# Nanobody design review: the HigA antidote protein

The target is a HigA family addiction module antidote protein from Pseudomonadota.

Target sequence: MVKTHGNEFRPDYAVAPGEVLGEELEVRGMTQQELAKRTGLSPNYIVSVVQAKSSITPETALKFERTLGMPADYWLNLESEYQQALPWDYE

Starting nanobody, numbered sequentially: QVQLQESGGGLVEAGGSLRLSCLGSGLTISDFPIGWFRQAPGKEREFVASIIVNLGVTNYADSVKGRFTISRDNAKNTVYLQMSSLKPEDTAVYYCAGKNRVTPSVWGQGTQVTVSS

The two are predicted to dock like this:
Amino acid sequence: MVKTHGNEFRPDYAVAPGEVLGEELEVRGMTQQELAKRTGLSPNYIVSVVQAKSSITPETALKFERTLGMPADYWLNLESEYQQALPWDYE
Amino acid sequence: QVQLQESGGGLVEAGGSLRLSCLGSGLTISDFPIGWFRQAPGKEREFVASIIVNLGVTNYADSVKGRFTISRDNAKNTVYLQMSSLKPEDTAVYYCAGKNRVTPSVWGQGTQVTVSS
Repeated sequence: MVKTHGNEFRPDYAVAPGEVLGEELEVRGMTQQELAKRTGLSPNYIVSVVQAKSSITPETALKFERTLGMPADYWLNLESEYQQALPWDYE
Repeated sequence: QVQLQESGGGLVEAGGSLRLSCLGSGLTISDFPIGWFRQAPGKEREFVASIIVNLGVTNYADSVKGRFTISRDNAKNTVYLQMSSLKPEDTAVYYCAGKNRVTPSVWGQGTQVTVSS
């Protein structure tokens, strides 16, 4: 068993969905609070997604599509690629 | 409090099938990527299959593609590994694990699978 240790992960080339979300909000001049308001998602959840601490679920992806015009599948593919790039750690 | 518990291991003849279960306790499996790993005596633990439970996305080691299928039942808080066309080299202790983004993974205690020739 090769043990991989680390509390932080840097994926080889997978971009966290939160980085994409953060950049999109900046380009639009939209705050995270405004996104939370428009989507009905909690501000704390939005912050956690931007920080790559929470996943984008199918429900969230649909809300992002309706609010930002970017397809739900786009978000879900980013999430899938990011989660697949994370290492498995042993305790 | 948070635990994963494997079951369904046993002795089976080559070419046979088994279904392993991974039950979550104190955690909701849809919040975690769940994986199956195996370890034969004297060998390192190796990846077998994984599922991103809330997305249904699966991945398999090359050695098991076409023979093993990972799935979930969210109502039962359980992930399954359906193993078919078993070979003696599949003999190992099988572990399930749940990956959290910000904390170490959670591992089960393991279930023995023995494939006789």

Nothing here is measured in an assay: all structures and effects on binding are model predictions.

## Step 1: I34M and K99Y

After I34M and K99Y, the predicted affinity is lower. The binder's K99, in CDR3, hydrogen-bonds to the backbone of target P87 and rests against target W88, which I34 in CDR1 only grazes. The variant has no reliable pose, but losing the lysine's contacts is a plausible cause.

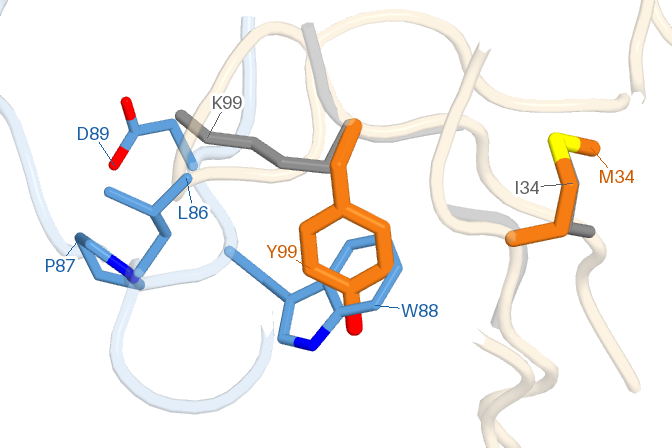
K99Y and I34M overlaid on the earlier pose, with old side chains gray, new ones orange and target residues, including P87 and W88, blue. In every panel, a dashed line is a polar contact in that particular model; the description keeps to bonds found in a majority of the models.

## Step 2: R101F and V106P

Together, R101F and V106P appear inconsequential for predicted binding and are not kept. R101 in CDR3 forms a salt bridge with target E79 and lies against target K53, S54, S55 and Y82, while V106 has no stable contact. Phenylalanine cannot form that bridge, and the pose is too uncertain to show what might compensate.

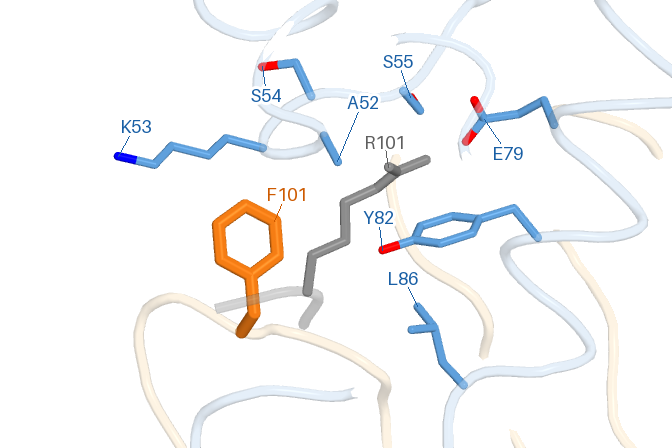
R101F overlaid on the earlier pose, near target K53, E79 and Y82.

## Step 3: S105R and V106F

With S105R and V106F in CDR3, the binder is predicted to roughly match the best design so far, which stays unchanged. Arginine removes the hydroxyl that bonds to the backbone of target D89, but the new contacts are unresolved.

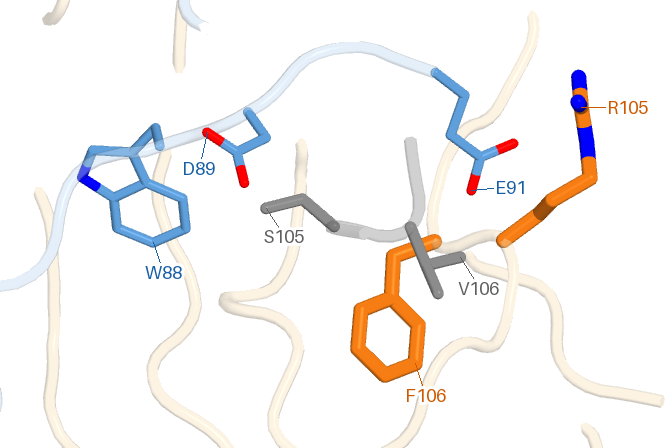
S105R and V106F overlaid on the earlier pose, near target W88 and D89.

## Step 4: I34L, I52K and R101V

The predicted affinity conferred by I34L, I52K and R101V trails that of the best design so far. Lysine puts a charge where I52, in CDR2, meets target S80 and Q83, and valine lacks arginine's reach and charge. Either could matter, though no dependable pose confirms it.

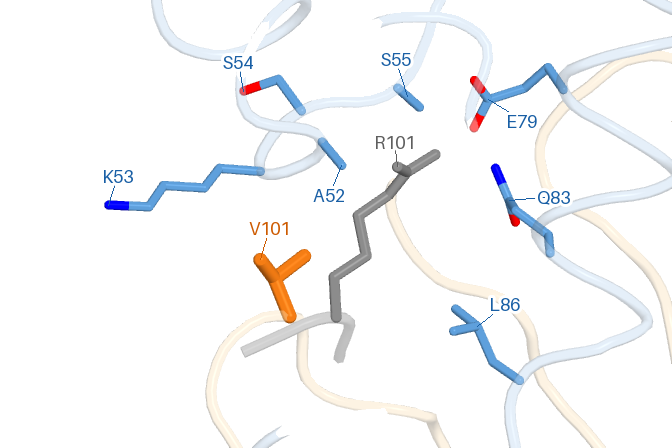
R101V overlaid on the earlier pose, near target K53 and E79.

## Step 5: I52V and R101Y

After I52V and R101Y, the computed affinity is about the same, and neither is kept. V52 retains target Q83 but loses S80. Y101 trades the salt bridge for hydrogen bonds to target E79 and Q83, and adds packing against A52, Q83 and L86. A large polar ring may therefore substitute for arginine.

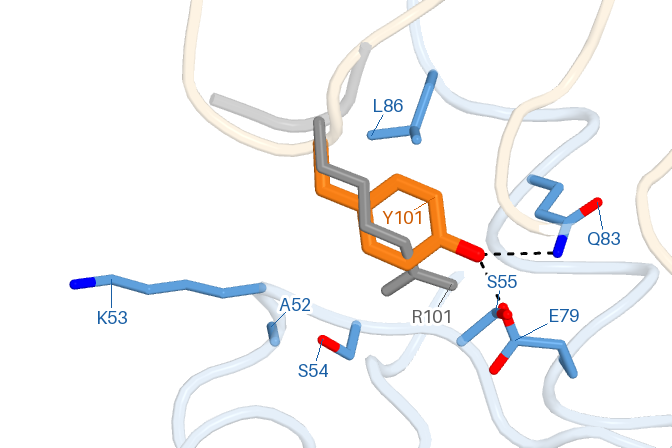
R101Y among target A52, E79, Q83 and L86.

## Step 6: L55G, K99L and V102L

The combination of L55G, K99L and V102L appears detrimental to modelled binding. Glycine removes the CDR2 side chain covering target P58, E79 and S80, and L99 has no amine to offer the target backbone. The variant cannot be placed reliably, so these remain possible explanations.

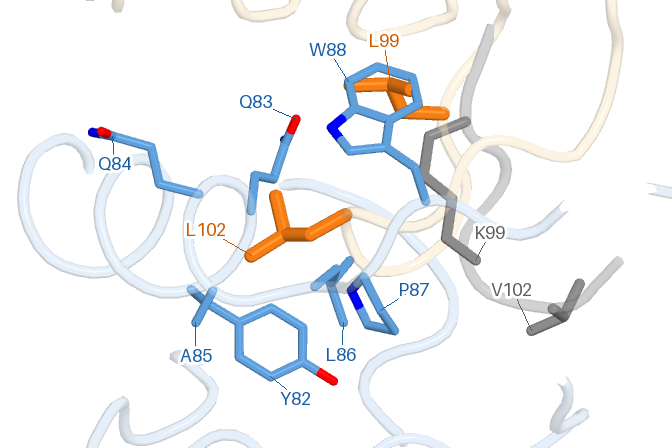
K99L and V102L overlaid on the earlier pose, near target L86, P87 and W88.

## Step 7: N59K and K99H

With N59K and K99H in place, the binder is expected to underperform the best design so far. N59 in CDR2 only brushes target Q84, so suspicion falls on position 99, where histidine may be too short to reach the target backbone. Again, the pose is uncertain.

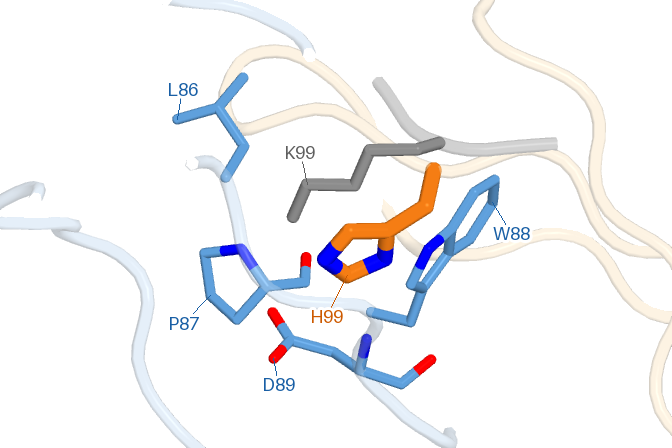
K99H overlaid on the earlier pose, near target P87 and W88.

## Step 8: I52T

The predicted affinity conferred by I52T exceeds that of the best design so far, and the replacement is kept. The smaller, polar threonine holds target Q83 and exchanges S80 for Q84. Binder V53 gains a backbone hydrogen bond to target Q83, and binder N54 takes over target P58 from L55. This resettling of CDR2 may outweigh lost packing against target E79 and K53.

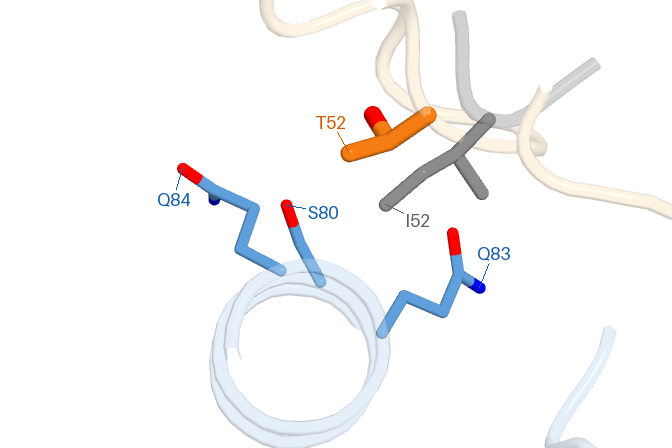
I52T beside target S80, Q83 and Q84.

## Step 9: I34F, V102P and S105K

After I34F, V102P and S105K, the predicted affinity is far lower. Beforehand, V102 leans on target K53 and S105 makes a backbone hydrogen bond with target D89. Position 34 usually faces the nanobody core, which phenylalanine could crowd, but no trustworthy pose identifies the cause.

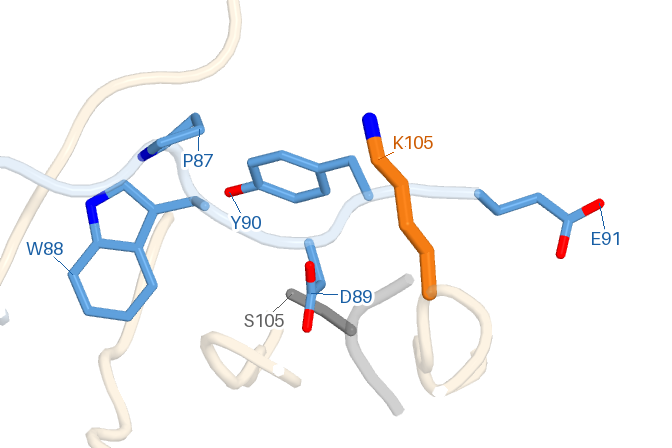
S105K near target W88, D89 and Y90.

## Step 10: P33M, T52I and V102P

Together, P33M, T52I and V102P appear beneficial to predicted binding, and all carry forward. In CDR1, P33 touches target Q83, whereas the longer, flexible methionine reaches Q84 and W88. I52 regains target S80, the contacts gained by binder V53 and N54 disappear, and P102 lets go of target K53. Methionine against the tryptophan ring is a plausible source of the gain, though it is not tested alone.

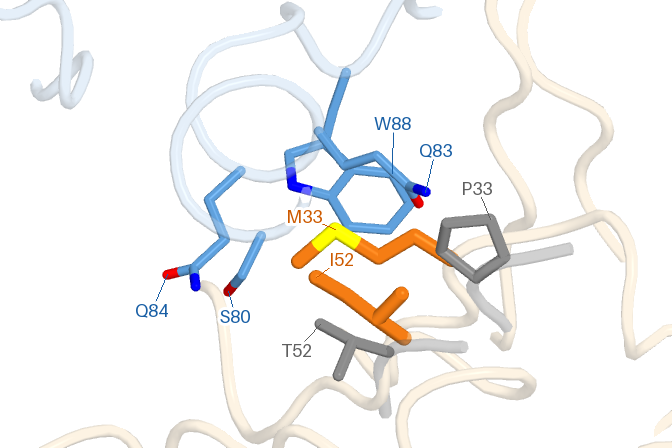
T52I and P33M beside target S80, Q83, Q84 and W88.

## Step 11: I52V, N59D and R101K

With I52V, N59D and R101K in place, the binder is predicted to underperform the best design so far. V52 swaps target S80 and Q83 for Q84, and D59 loses a hydrogen bond to that glutamine. K101 merely grazes target L86, giving up arginine's packing, its salt bridge to target E79 and its bond to the A52 backbone. Positive charge alone seems insufficient here.

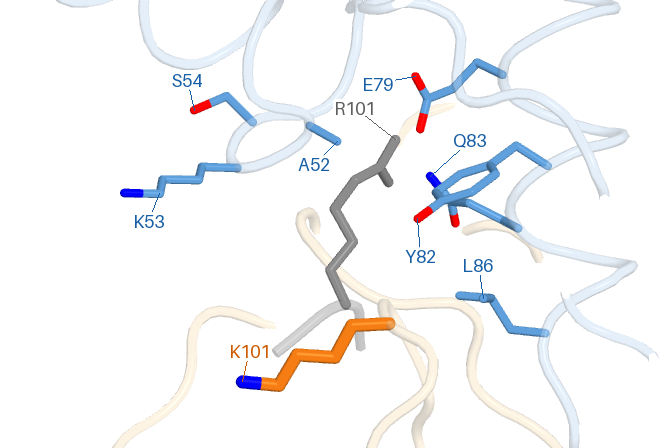
R101K near target A52, E79 and L86.

## Step 12: F32W and N54V

The computed affinity conferred by F32W and N54V exceeds that of the best design so far, so both stay. V54 replaces several glancing contacts with packing against target T57, whose methyl group suits a small hydrophobic partner. W32 only skims target Q83, but neighbouring M33 now lies against it. Either replacement could contribute.

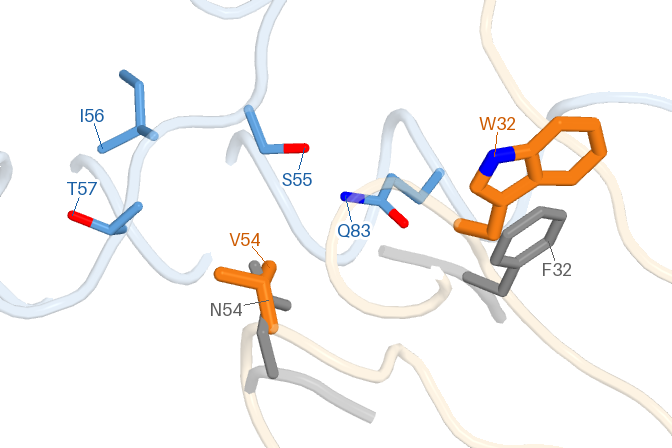
N54V and F32W near target T57 and Q83.

## Step 13: G98S and P104R

After G98S and P104R in CDR3, the predicted affinity is lower. Position 98 grazes target W88 before and after, R104 gains a faint contact with target D89, and binder M33 adds a backbone hydrogen bond to target Q83. These contacts do not explain the decline.

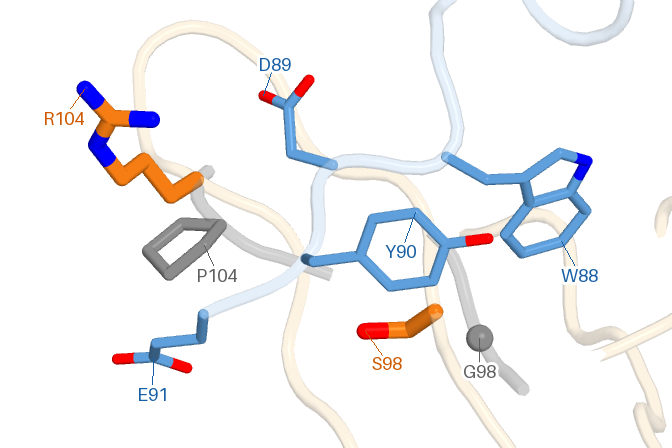
P104R and G98S near target W88 and D89.

## Step 14: D31N and I52L

The pair D31N and I52L appears strongly detrimental to modelled binding. L52 keeps target S80 but loses Q83 and Q84, while N31 comes just within reach of target T57 and P58. Contacts shift as far away as target Y90, suggesting that leucine's different branching may reseat the binder.

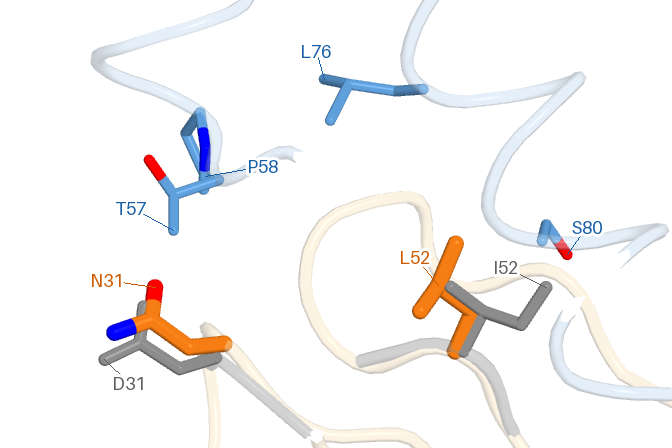
I52L and D31N near target T57, P58 and S80, with the old binder overlaid on the new pose.

## Step 15: D31G and P104R

With D31G and P104R in place, the binder is predicted to outperform the best design so far, and both are kept. Position 31 still has no stable contact, and R104 brushes target Y90. Binder S50 gains target W88, while framework R45 loses its packing against target Y90. The added net positive charge may suit the target's acidic tail, although step 13 shows that P104R does not guarantee a gain.

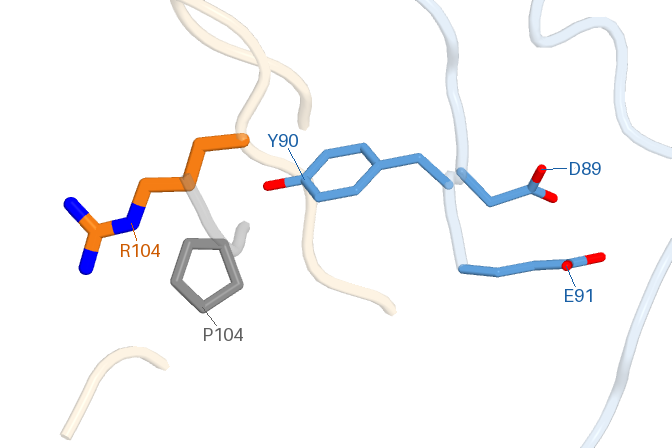
P104R near target D89, Y90 and E91.

## Step 16: A97S and R101K

The predicted affinity conferred by A97S and R101K falls far below that of the best design so far. S97 preserves the contact with target W88, but K101 loses target A52, K53, S55, E79 and Y82. As in step 11, lysine seems unable to reproduce the bonding of arginine's broad guanidinium group.

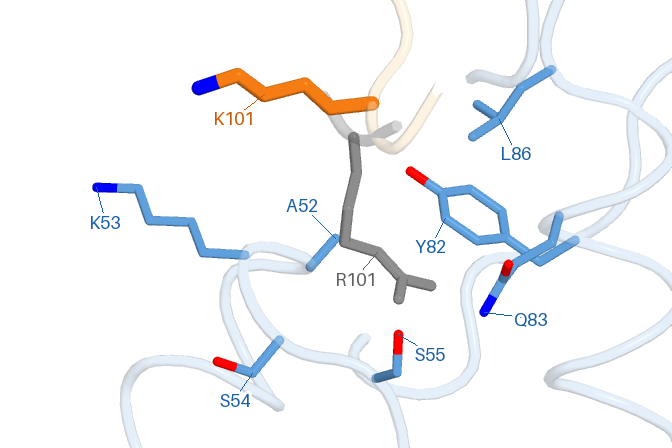
R101K near target A52, K53, S55 and Y82.

## Step 17: G98H and N100M

After G98H and N100M, the computed affinity is far lower. H98 still only grazes target W88, and M100 loses a light touch on target L86. Binder R101 loses its hydrogen bonds to target A52 and S55, and binder L55 leaves target E79. Added bulk may distort CDR3.

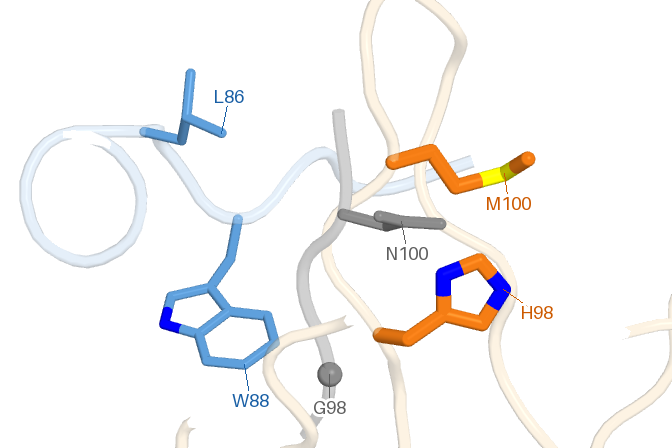
G98H and N100M near target L86 and W88.

## Step 18: N59Q and P102V

Together, N59Q and P102V appear detrimental to predicted binding. Q59 turns a faint contact with target Q84 into a hydrogen bond, and V102 brushes target K53 instead of L86. Framework W107 gains target D89 and Y90, but binder S50 loses target W88. These mixed changes give no clear explanation, though proline may help hold CDR3 in shape.

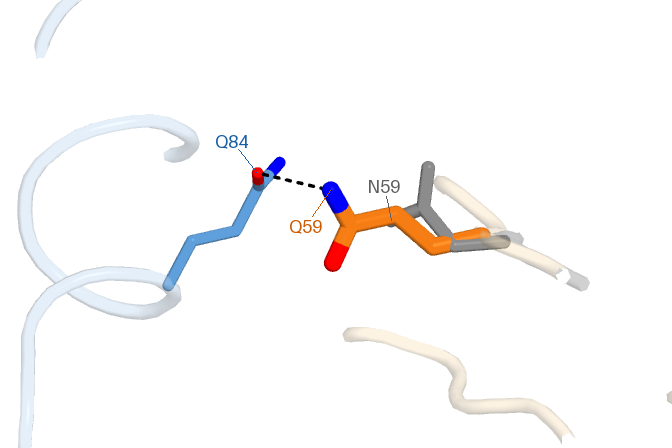
N59Q beside target Q84.

## What this target wants

The best design overall comes from step 15 and carries D31G, F32W, P33M, N54V, V102P and P104R. It is predicted to bind far better than the start, with moderate confidence in the modelled interface.

Final sequence: QVQLQESGGGLVEAGGSLRLSCLGSGLTISGWMIGWFRQAPGKEREFVASIIVVLGVTNYADSVKGRFTISRDNAKNTVYLQMSSLKPEDTAVYYCAGKNRPTRSVWGQGTQVTVSS

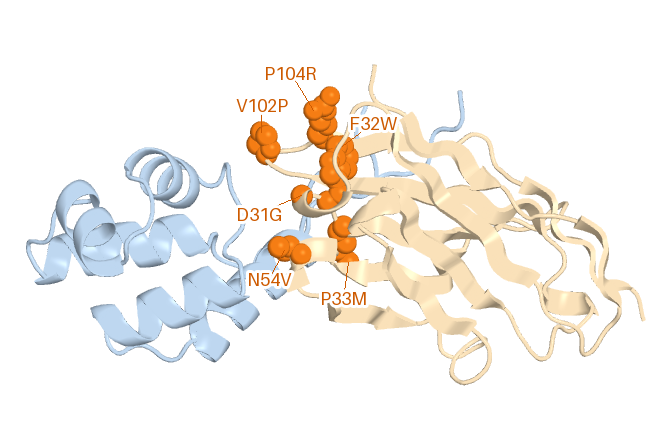
The final complex, with the target pale blue, the binder pale orange and side chains that differ from the start as orange spheres.

The predictions favor surrounding target W88 with binder M33, F37, S50, A97 and K99, whose amine also bonds to the backbone of target Q83, Q84 and L86. Binder R45, S105 and W107 hold the adjoining tail. Position 101 favors arginine facing target E79, with tyrosine a possible alternative. In CDR2, the models prefer isoleucine or threonine at 52 against target Q83, and hydrophobic V54 and L55 over target T57 and P58.

The predictions argue against replacing K99, enlarging G98, putting lysine or valine at 101, or putting leucine or lysine at 52. Each of these cautions is inferred from combined replacements.